The starting design was a 92-residue helical minibinder, set against a DUF3592 domain-containing protein from Pseudomonas.

Target sequence: MKIGTFIKVGAWTAALFFGVKEILTLQSWTETSATVTTISYSRHSDSKRLGGGYYTVFIDVAYEVNGTRYTDRSSTDISLASLQTYLKLYKPGTRMKLKYDPKEPWESEVITPGWRG

Starting binder sequence: MTPEEMLELIEKKLSREELREFMREAYEVIREEFGDDEELSVEEMAFEIAAFFMDEYVMPEEGEEPLSVEALQEYFDAAYEVFKELVRAARQ

Co-folded model of the target and the binder:
Amino acid sequence: MKIGTFIKVGAWTAALFFGVKEILTLQSWTETSATVTTISYSRHSDSKRLGGGYYTVFIDVAYEVNGTRYTDRSSTDISLASLQTYLKLYKPGTRMKLKYDPKEPWESEVITPGWRG
Amino acid sequence: MTPEEMLELIEKKLSREELREFMREAYEVIREEFGDDEELSVEEMAFEIAAFFMDEYVMPEEGEEPLSVEALQEYFDAAYEVFKELVRAARQ
């Protein structure tokens, strides 16, 4: 095995390890239902071409753990056509799937299928 | 906003020649995104074209006060209705 190949294999192993660690962390978190409280967006004009703009859509969600209310803010980047669809799908009151850290319930992530693509 | 009000806005922003050029360019971009093998319905094409028009001519610049979610949806729905008729006419 050449030295360059060994270094390359080492880099791939490190990247795979960090990805696996993140997956295992979320597997240890508790799934619950959260409710969208607000939805908003921002426009980004990164291109001067037709269709070059993109949008970040934001949702605020609320959930309860042992009688305590927590909130989280989640976002994703989409086209304007997708934004129009997202505004209808994730309007306030919509139920979302969320995972939180049972040891630190303020740490959470929205995991609803389709939300991030 | 009604579709008639949106048509007036479009006509204020674009001459007839500019509108034809806009639609031709939009068709080219949309076909590249969806692939040459996929044929979009009038509704699908109009939805995408309406998004391009909204993004280019209606949405406030980054840093300016954005349209409310409700206003965006109302303007987009009106644009969609207008562009459905324009796409139908272009396919004649």
């Amino acid at each position: 095995m050449k030295i360059g190949t060994f270094i390359k294999v080492g880099a791939w192993t490190a990247a795979l390890f960090f990805g696996v660690k993140e997956i295992l962390t979320l597997q240890s978190w508790t799934e619950t239902s959260a409710t969208v409280t607000t939805i908003s967006y921002s426009r980004h004009s990164d291109s001067k071409r037709l269709g070059g703009g993109y949008y970040t859509v934001f949702i605020d969600v609320a959930y309860e753990v042992n009688g305590t209310r927590y909130t989280d803010r989640s976002s994703t980047d989409i086209s304007l056509a997708s934004l129009q669809t997202y505004l209808k799908l994730y309007k306030p009151g919509t139920r979302m799937k969320l995972k939180y850290d049972p040891k630190e319930p303020w740490e959470s992530e929205v995991i609803t299928p389709g939300w991030r693509g | 906003m009604t579709p008639e009000e949106m048509l007036e806005l479009i006509e204020k922003k674009l001459s007839r020649e500019e509108l034809r050029e806009f639609m031709r360019e939009a068709y080219e971009v949309i076909r590249e995104e969806f692939g040459d093998d996929e044929e979009l319905s009038v509704e699908e094409m109009a939805f995408e074209i309406a998004a391009f028009f909204m993004d280019e001519y209606v949405m406030p610049e980054e840093g300016e006060e954005p349209l409310s979610v409700e206003a965006l949806q109302e303007y987009f729905d009106a644009a969609y209705e207008v562009f459905k008729e324009l796409v139908r006419a272009a396919r004649q």

The binder's third and fourth helices lay against a target helix bearing L80, A81, Q84, L87 and K88. The loop between them, together with binder D55, met the target's strand residues Y41, R43 and Y55, while the second and third helices cradled L50 in a target loop. All the structures and binding effects here were computed, not measured.

Each step mutated the working design, the best binder so far, and only predicted improvements were kept.

## Step 1: Helices three and four

We began with F52L+E56L+F76N. Binder F52 had rested on target L50 and G51, E56 had grazed L50, and F76 had covered A81 and Q84. The predicted outcome was a large loss of binding. Both new leucines touched target L50, and N76 hydrogen-bonded to Q84, but these positions no longer reached G51 or A81. Losing aromatic cover may have outweighed the new bond.

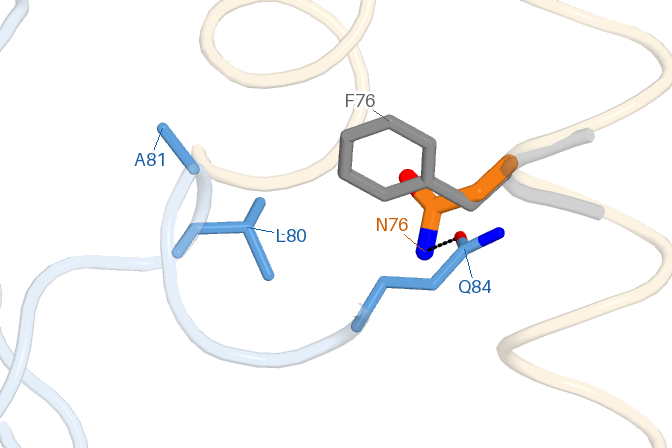
F76N is shown with the old side chain gray, the new one orange, and target L80, A81 and Q84 blue. Dashes in these pictures mark polar contacts in a single prediction; a bond that most other predictions lack is treated as absent in the text.

## Step 2: Leucine to phenylalanine

Next came L67F+L72F. Binder L67 had bonded through its backbone to target Y41, and L72 had nestled against Y41, L80 and L87. Our calculations indicated that the pair disfavored complex formation. The backbone bond survived, but F72 traded target Y41 for L83 and Q84, suggesting that a ring fitted this site less well.

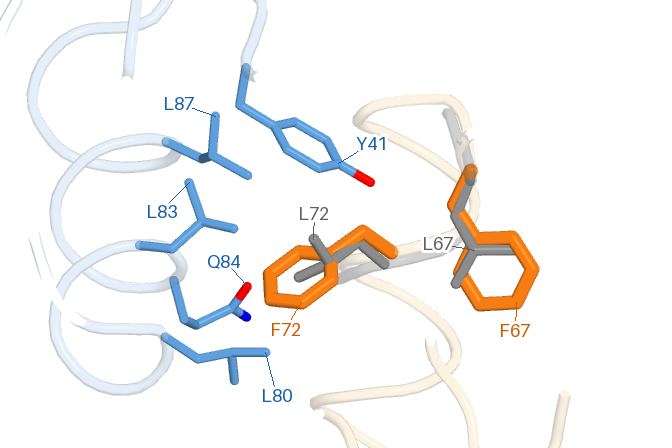
L72F and L67F appear beside target Y41, L80, L83, Q84 and L87.

## Step 3: Positions 25 and 59

Before E25D+M59I, binder E25 had leaned on target L50, and M59 had spanned Y41, R43 and Y55. As far as predicted binding went, the pair was strongly detrimental. D25 scarcely reached target L50, and I59 lost Y41. Both replacements may simply have been too short.

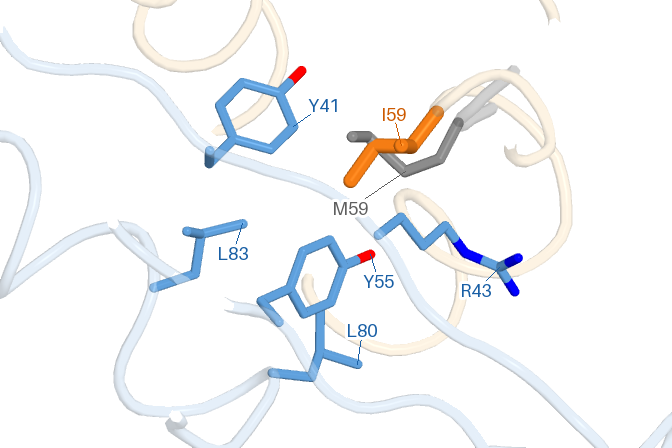
M59I is shown with target Y41, R43 and Y55.

## Step 4: Positions 55 and 69

D55E+V69P altered binder D55, which had made a salt bridge and a backbone hydrogen bond with target R43 and a hydrogen bond with Y55. Binder V69 had touched target Y41 and L87. The computed outcome was a large loss of binding. The binder could not be placed reliably, so no contacts explained the result.

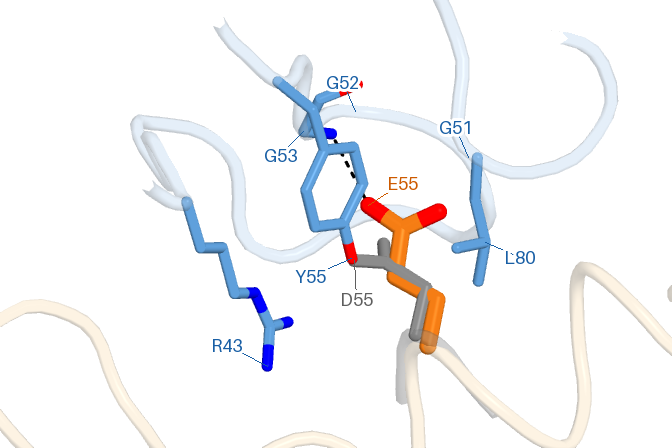
D55E is shown near target R43, Y55 and L80.

## Step 5: Positions 22 and 66

We then tried F22L+P66D. Binder F22 had sat against target L50, while P66 had only brushed Y41. Our calculations indicated that the pair strongly disfavored complex formation. D66 settled against target Y41, but L22 made no lasting contact, so reduced hydrophobic cover of target L50 was a plausible cause.

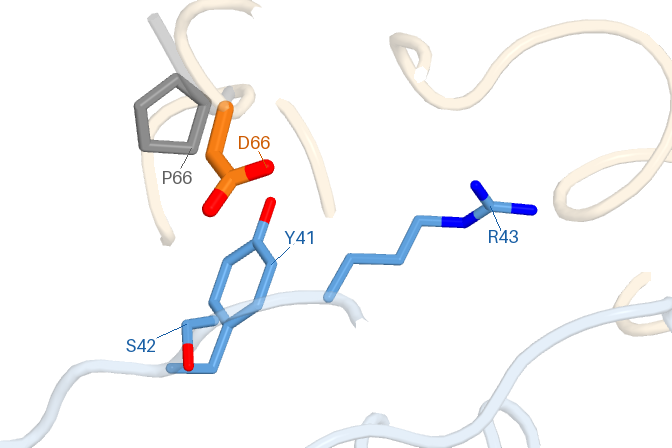
P66D appears alongside target Y41, S42 and R43.

## Step 6: Helices two and three

F22Y+A51M+D55Y changed binder F22 on target L50, A51 on target L80 and A81, and D55 at target R43 and Y55. For predicted binding, the combination was strongly detrimental. No dependable arrangement emerged. Crowding or loss of the charge facing target R43 could have been responsible.

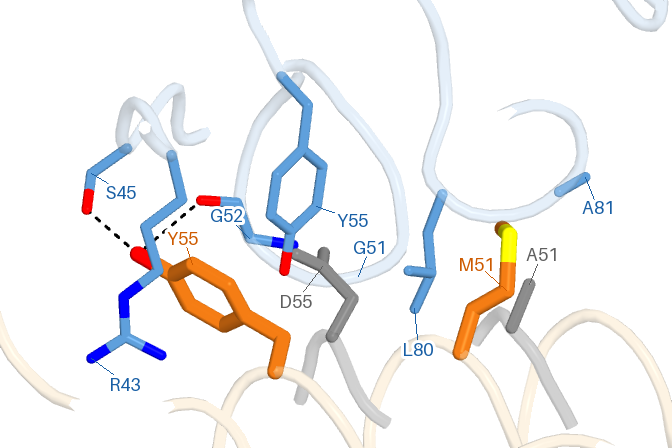
D55Y and A51M are shown with target R43, Y55, L80 and A81.

## Step 7: Positions 16 and 66

Before R16P+P66M, binder R16 had made no lasting target contact, and P66 had skimmed target Y41. The predicted outcome was a loss of binding. M66 rested on target Y41, while binder F76 slipped off A81. The contacts explained little, though proline may have disturbed the second helix.

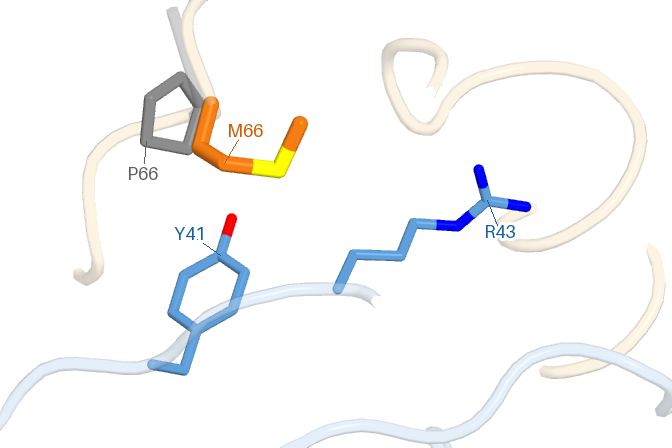
P66M is shown beside target Y41 and R43.

## Step 8: Within helix three

A51W+D55H replaced the alanine against target L80 and A81 and the aspartate bonded to target R43 and Y55. Our calculations indicated that the pair strongly disfavored complex formation. The binder's placement was again uncertain. Added bulk and lost negative charge were both suspects, but could not be separated.

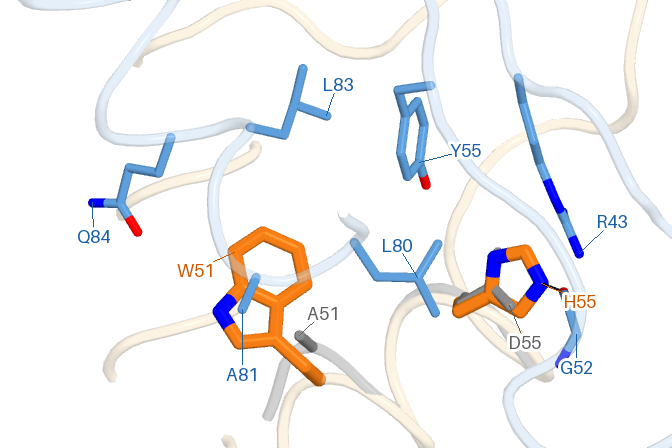
D55H and A51W appear with target R43, Y55, L80 and A81.

## Step 9: Positions 47 and 73

Next was F47H+Q73L. Binder F47 had lain on target A81 and Q84, and Q73 on L87. As far as predicted binding went, the pair was beneficial, and it entered the working design. H47 kept target A81 and hydrogen-bonded to Q84, which lost its bond to binder D77. L73 spread across target Q84, L87 and K88. Leucine probably suited the carbon-rich parts of those side chains, though either mutation could have supplied the gain.

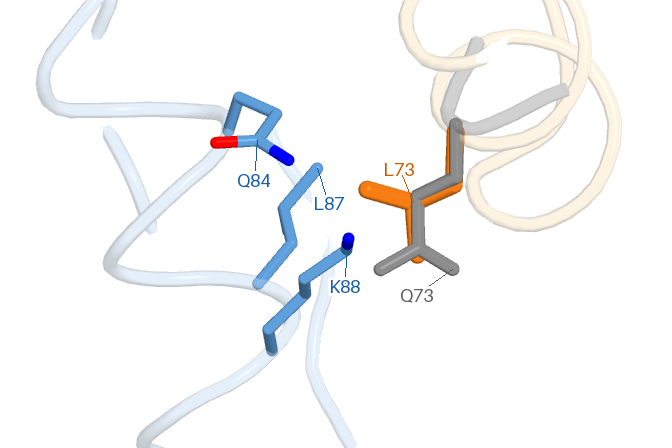
Q73L is shown against target Q84, L87 and K88.

## Step 10: Within helix two

Before A26Y+E32W, binder A26 had grazed target L50, and E32 had lacked a stable partner. The computed outcome was a loss of binding. Y26 only brushed target G51, W32 found no lasting contact, and binder E25 left L50. The rings apparently added bulk without useful packing.

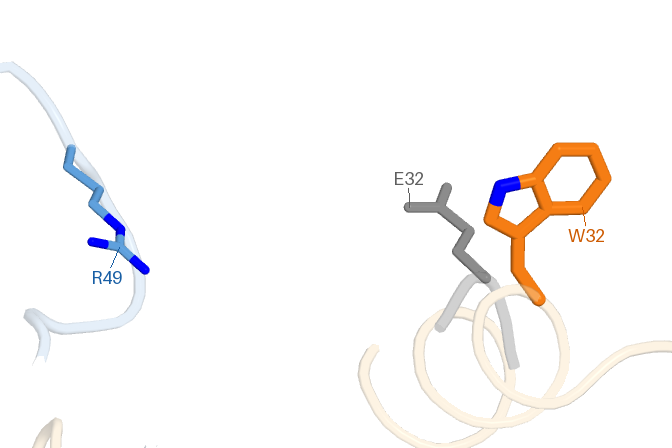
E32W is shown with target R49.

## Step 11: Positions 51 and 69

A51G+V69I changed binder A51, which had touched target L80 and A81, and V69, which had touched Y41 and L87. Our calculations indicated that the pair favored complex formation, so both were kept. I69 additionally reached target I39. The new glycine made little contact, but binder M54 and M59 now met target L80. Removing a methyl group may have let these neighbors approach, although its share of the gain was unknown.

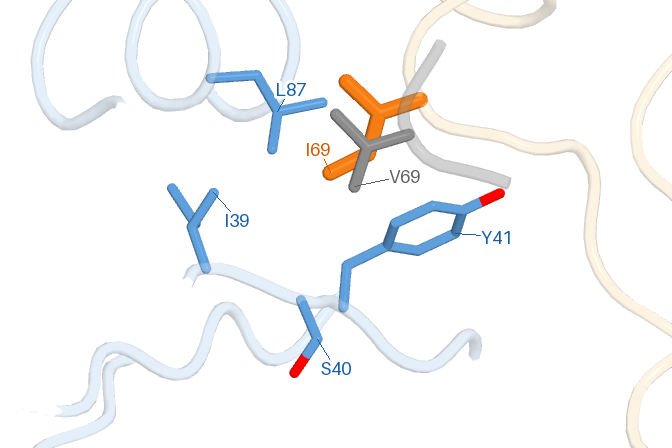
V69I appears among target I39, Y41 and L87.

## Step 12: Positions 47 and 76

We moved to H47D+F76M. Binder H47 had touched target A81 and bonded to Q84, while F76 had covered L80, A81 and Q84. For modelled binding, the pair was strongly detrimental. D47 hardly reached the target, and M76 retained only Q84. This face of the target helix seemed to prefer broad rings.

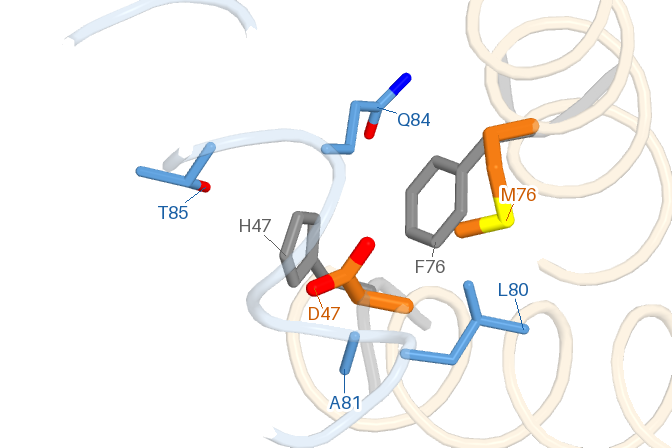
F76M and H47D are shown facing target L80, A81 and Q84.

## Step 13: Across three helices

Before A26G+M54L+L73Q, binder A26 had skimmed target L50, M54 had met L80, and L73 had spanned Q84, L87 and K88. The predicted outcome was a large loss of binding. G26 remained peripheral, L54 only grazed target L80, and Q73 kept just Q84. Thinner hydrophobic packing probably contributed, along with the loss of binder H47's hydrogen bond.

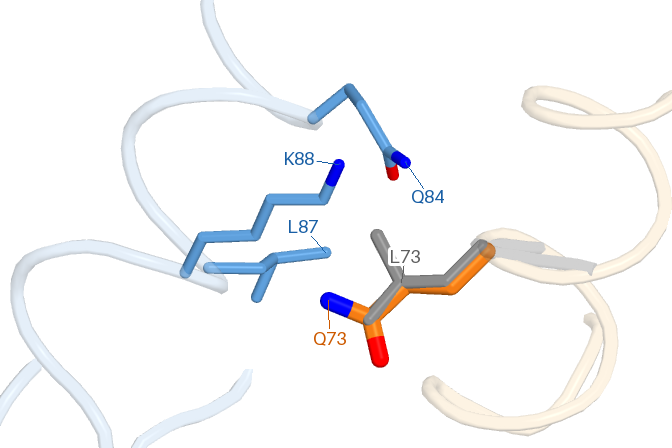
L73Q is shown beside target Q84, L87 and K88.

## Step 14: Positions 36, 66 and 69

Then came D36E+P66Q+I69N. Binder D36 had made no lasting contact, P66 by now rested on target Y41, and I69 touched I39, Y41 and L87. Our calculations indicated that the combination favored complex formation, and all three joined the working design. E36 stayed unengaged. Q66 hydrogen-bonded to the target backbone at Y41 and R43, and N69 did so at I39 while keeping L87. The amides plausibly satisfied exposed backbone groups on the target's strands.

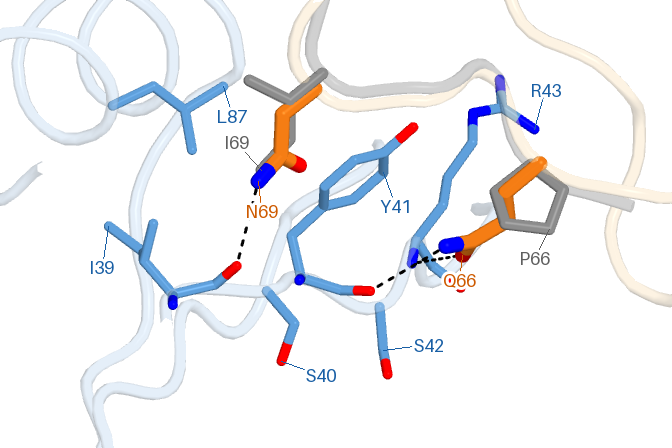
I69N and P66Q appear along target I39, Y41, R43 and L87.

## Step 15: Within helix four

L72M+L73Y replaced binder L72, set among target Y41, L80 and L87, and L73, lying across Q84, L87 and K88. As far as predicted binding went, the pair was strongly detrimental. Y73 kept the same partners, but M72 exchanged target L80 for L83 and Q84, and binder Q66 lost its bonds to the target backbone. The longer side chains may have shifted the whole binder.

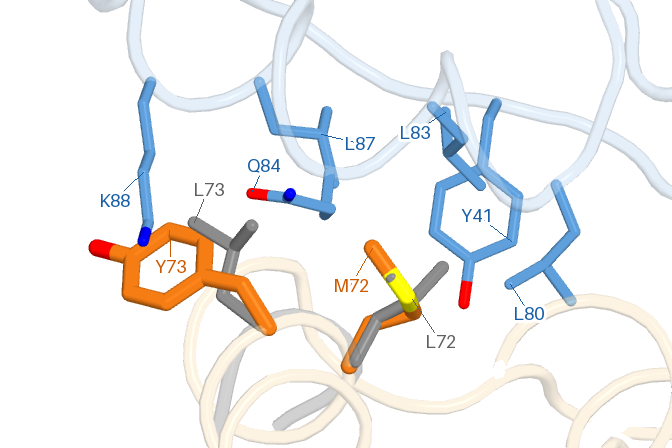
L72M and L73Y are shown with target Y41, L80, Q84, L87 and K88, the old binder overlaid on the new pose.

## Step 16: Positions 29, 62 and 66

Before V29Y+E62H+Q66T, binder V29 had brushed target R49 and L50. Binder E62 had bonded to the target backbone at S45, and Q66 at Y41 and R43. The computed outcome was a loss of binding. Y29 remained marginal, H62 disengaged, and T66 merely rested on target Y41. The missing hydrogen bonds were the likely cost.

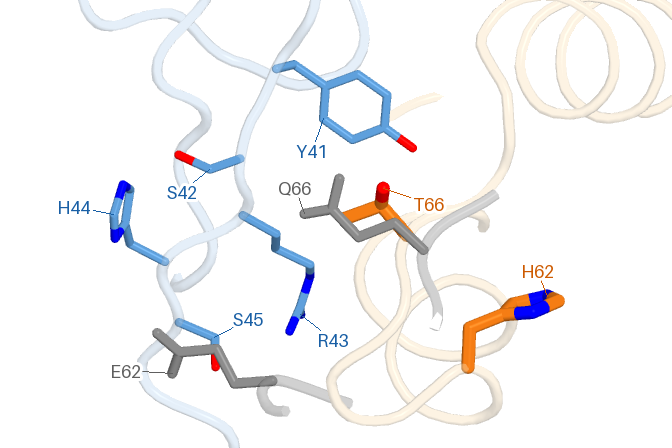
Q66T and E62H are shown near target Y41, R43 and S45.

## What the predictions favored

The best design came from step 14 and carried D36E+F47H+A51G+P66Q+V69N+Q73L. It was predicted to bind far better than the start, with a confidently modelled interface.

Final binder sequence: MTPEEMLELIEKKLSREELREFMREAYEVIREEFGEDEELSVEEMAHEIAGFFMDEYVMPEEGEEQLSNEALLEYFDAAYEVFKELVRAARQ

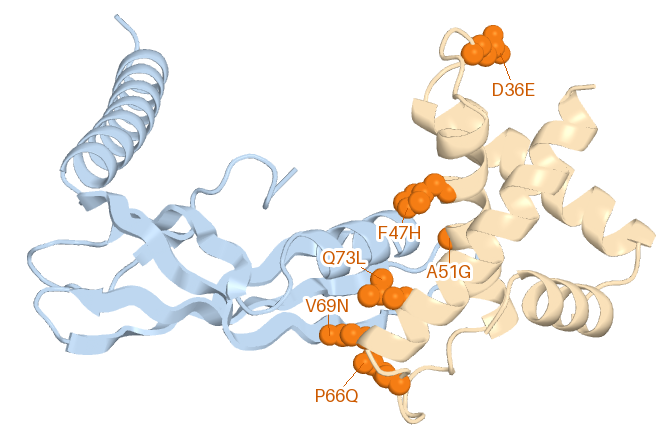
The final complex is shown with the target pale blue, the binder pale orange, and side chains that differ from the start as orange spheres.

Along the target's strands and adjoining loop, the predictions favored polar partners: binder D55 opposite target R43 and Y55, with binder E62, Q66 and N69 bonding to the target backbone. Against the target helix, they favored methionines at binder positions 54 and 59, leucines at 72 and 73, rings at 47 and 76, and very little bulk at 51. Binder F22 and F52 supplied aromatic cover for target L50.

Because mutations always came in groups, these preferences remained inferences. On that evidence, the predictions favored designs that avoided replacing binder D55, crowding positions 51 and 72, adding large rings at 26, 29 or 32, or trimming the side chains that covered target L50.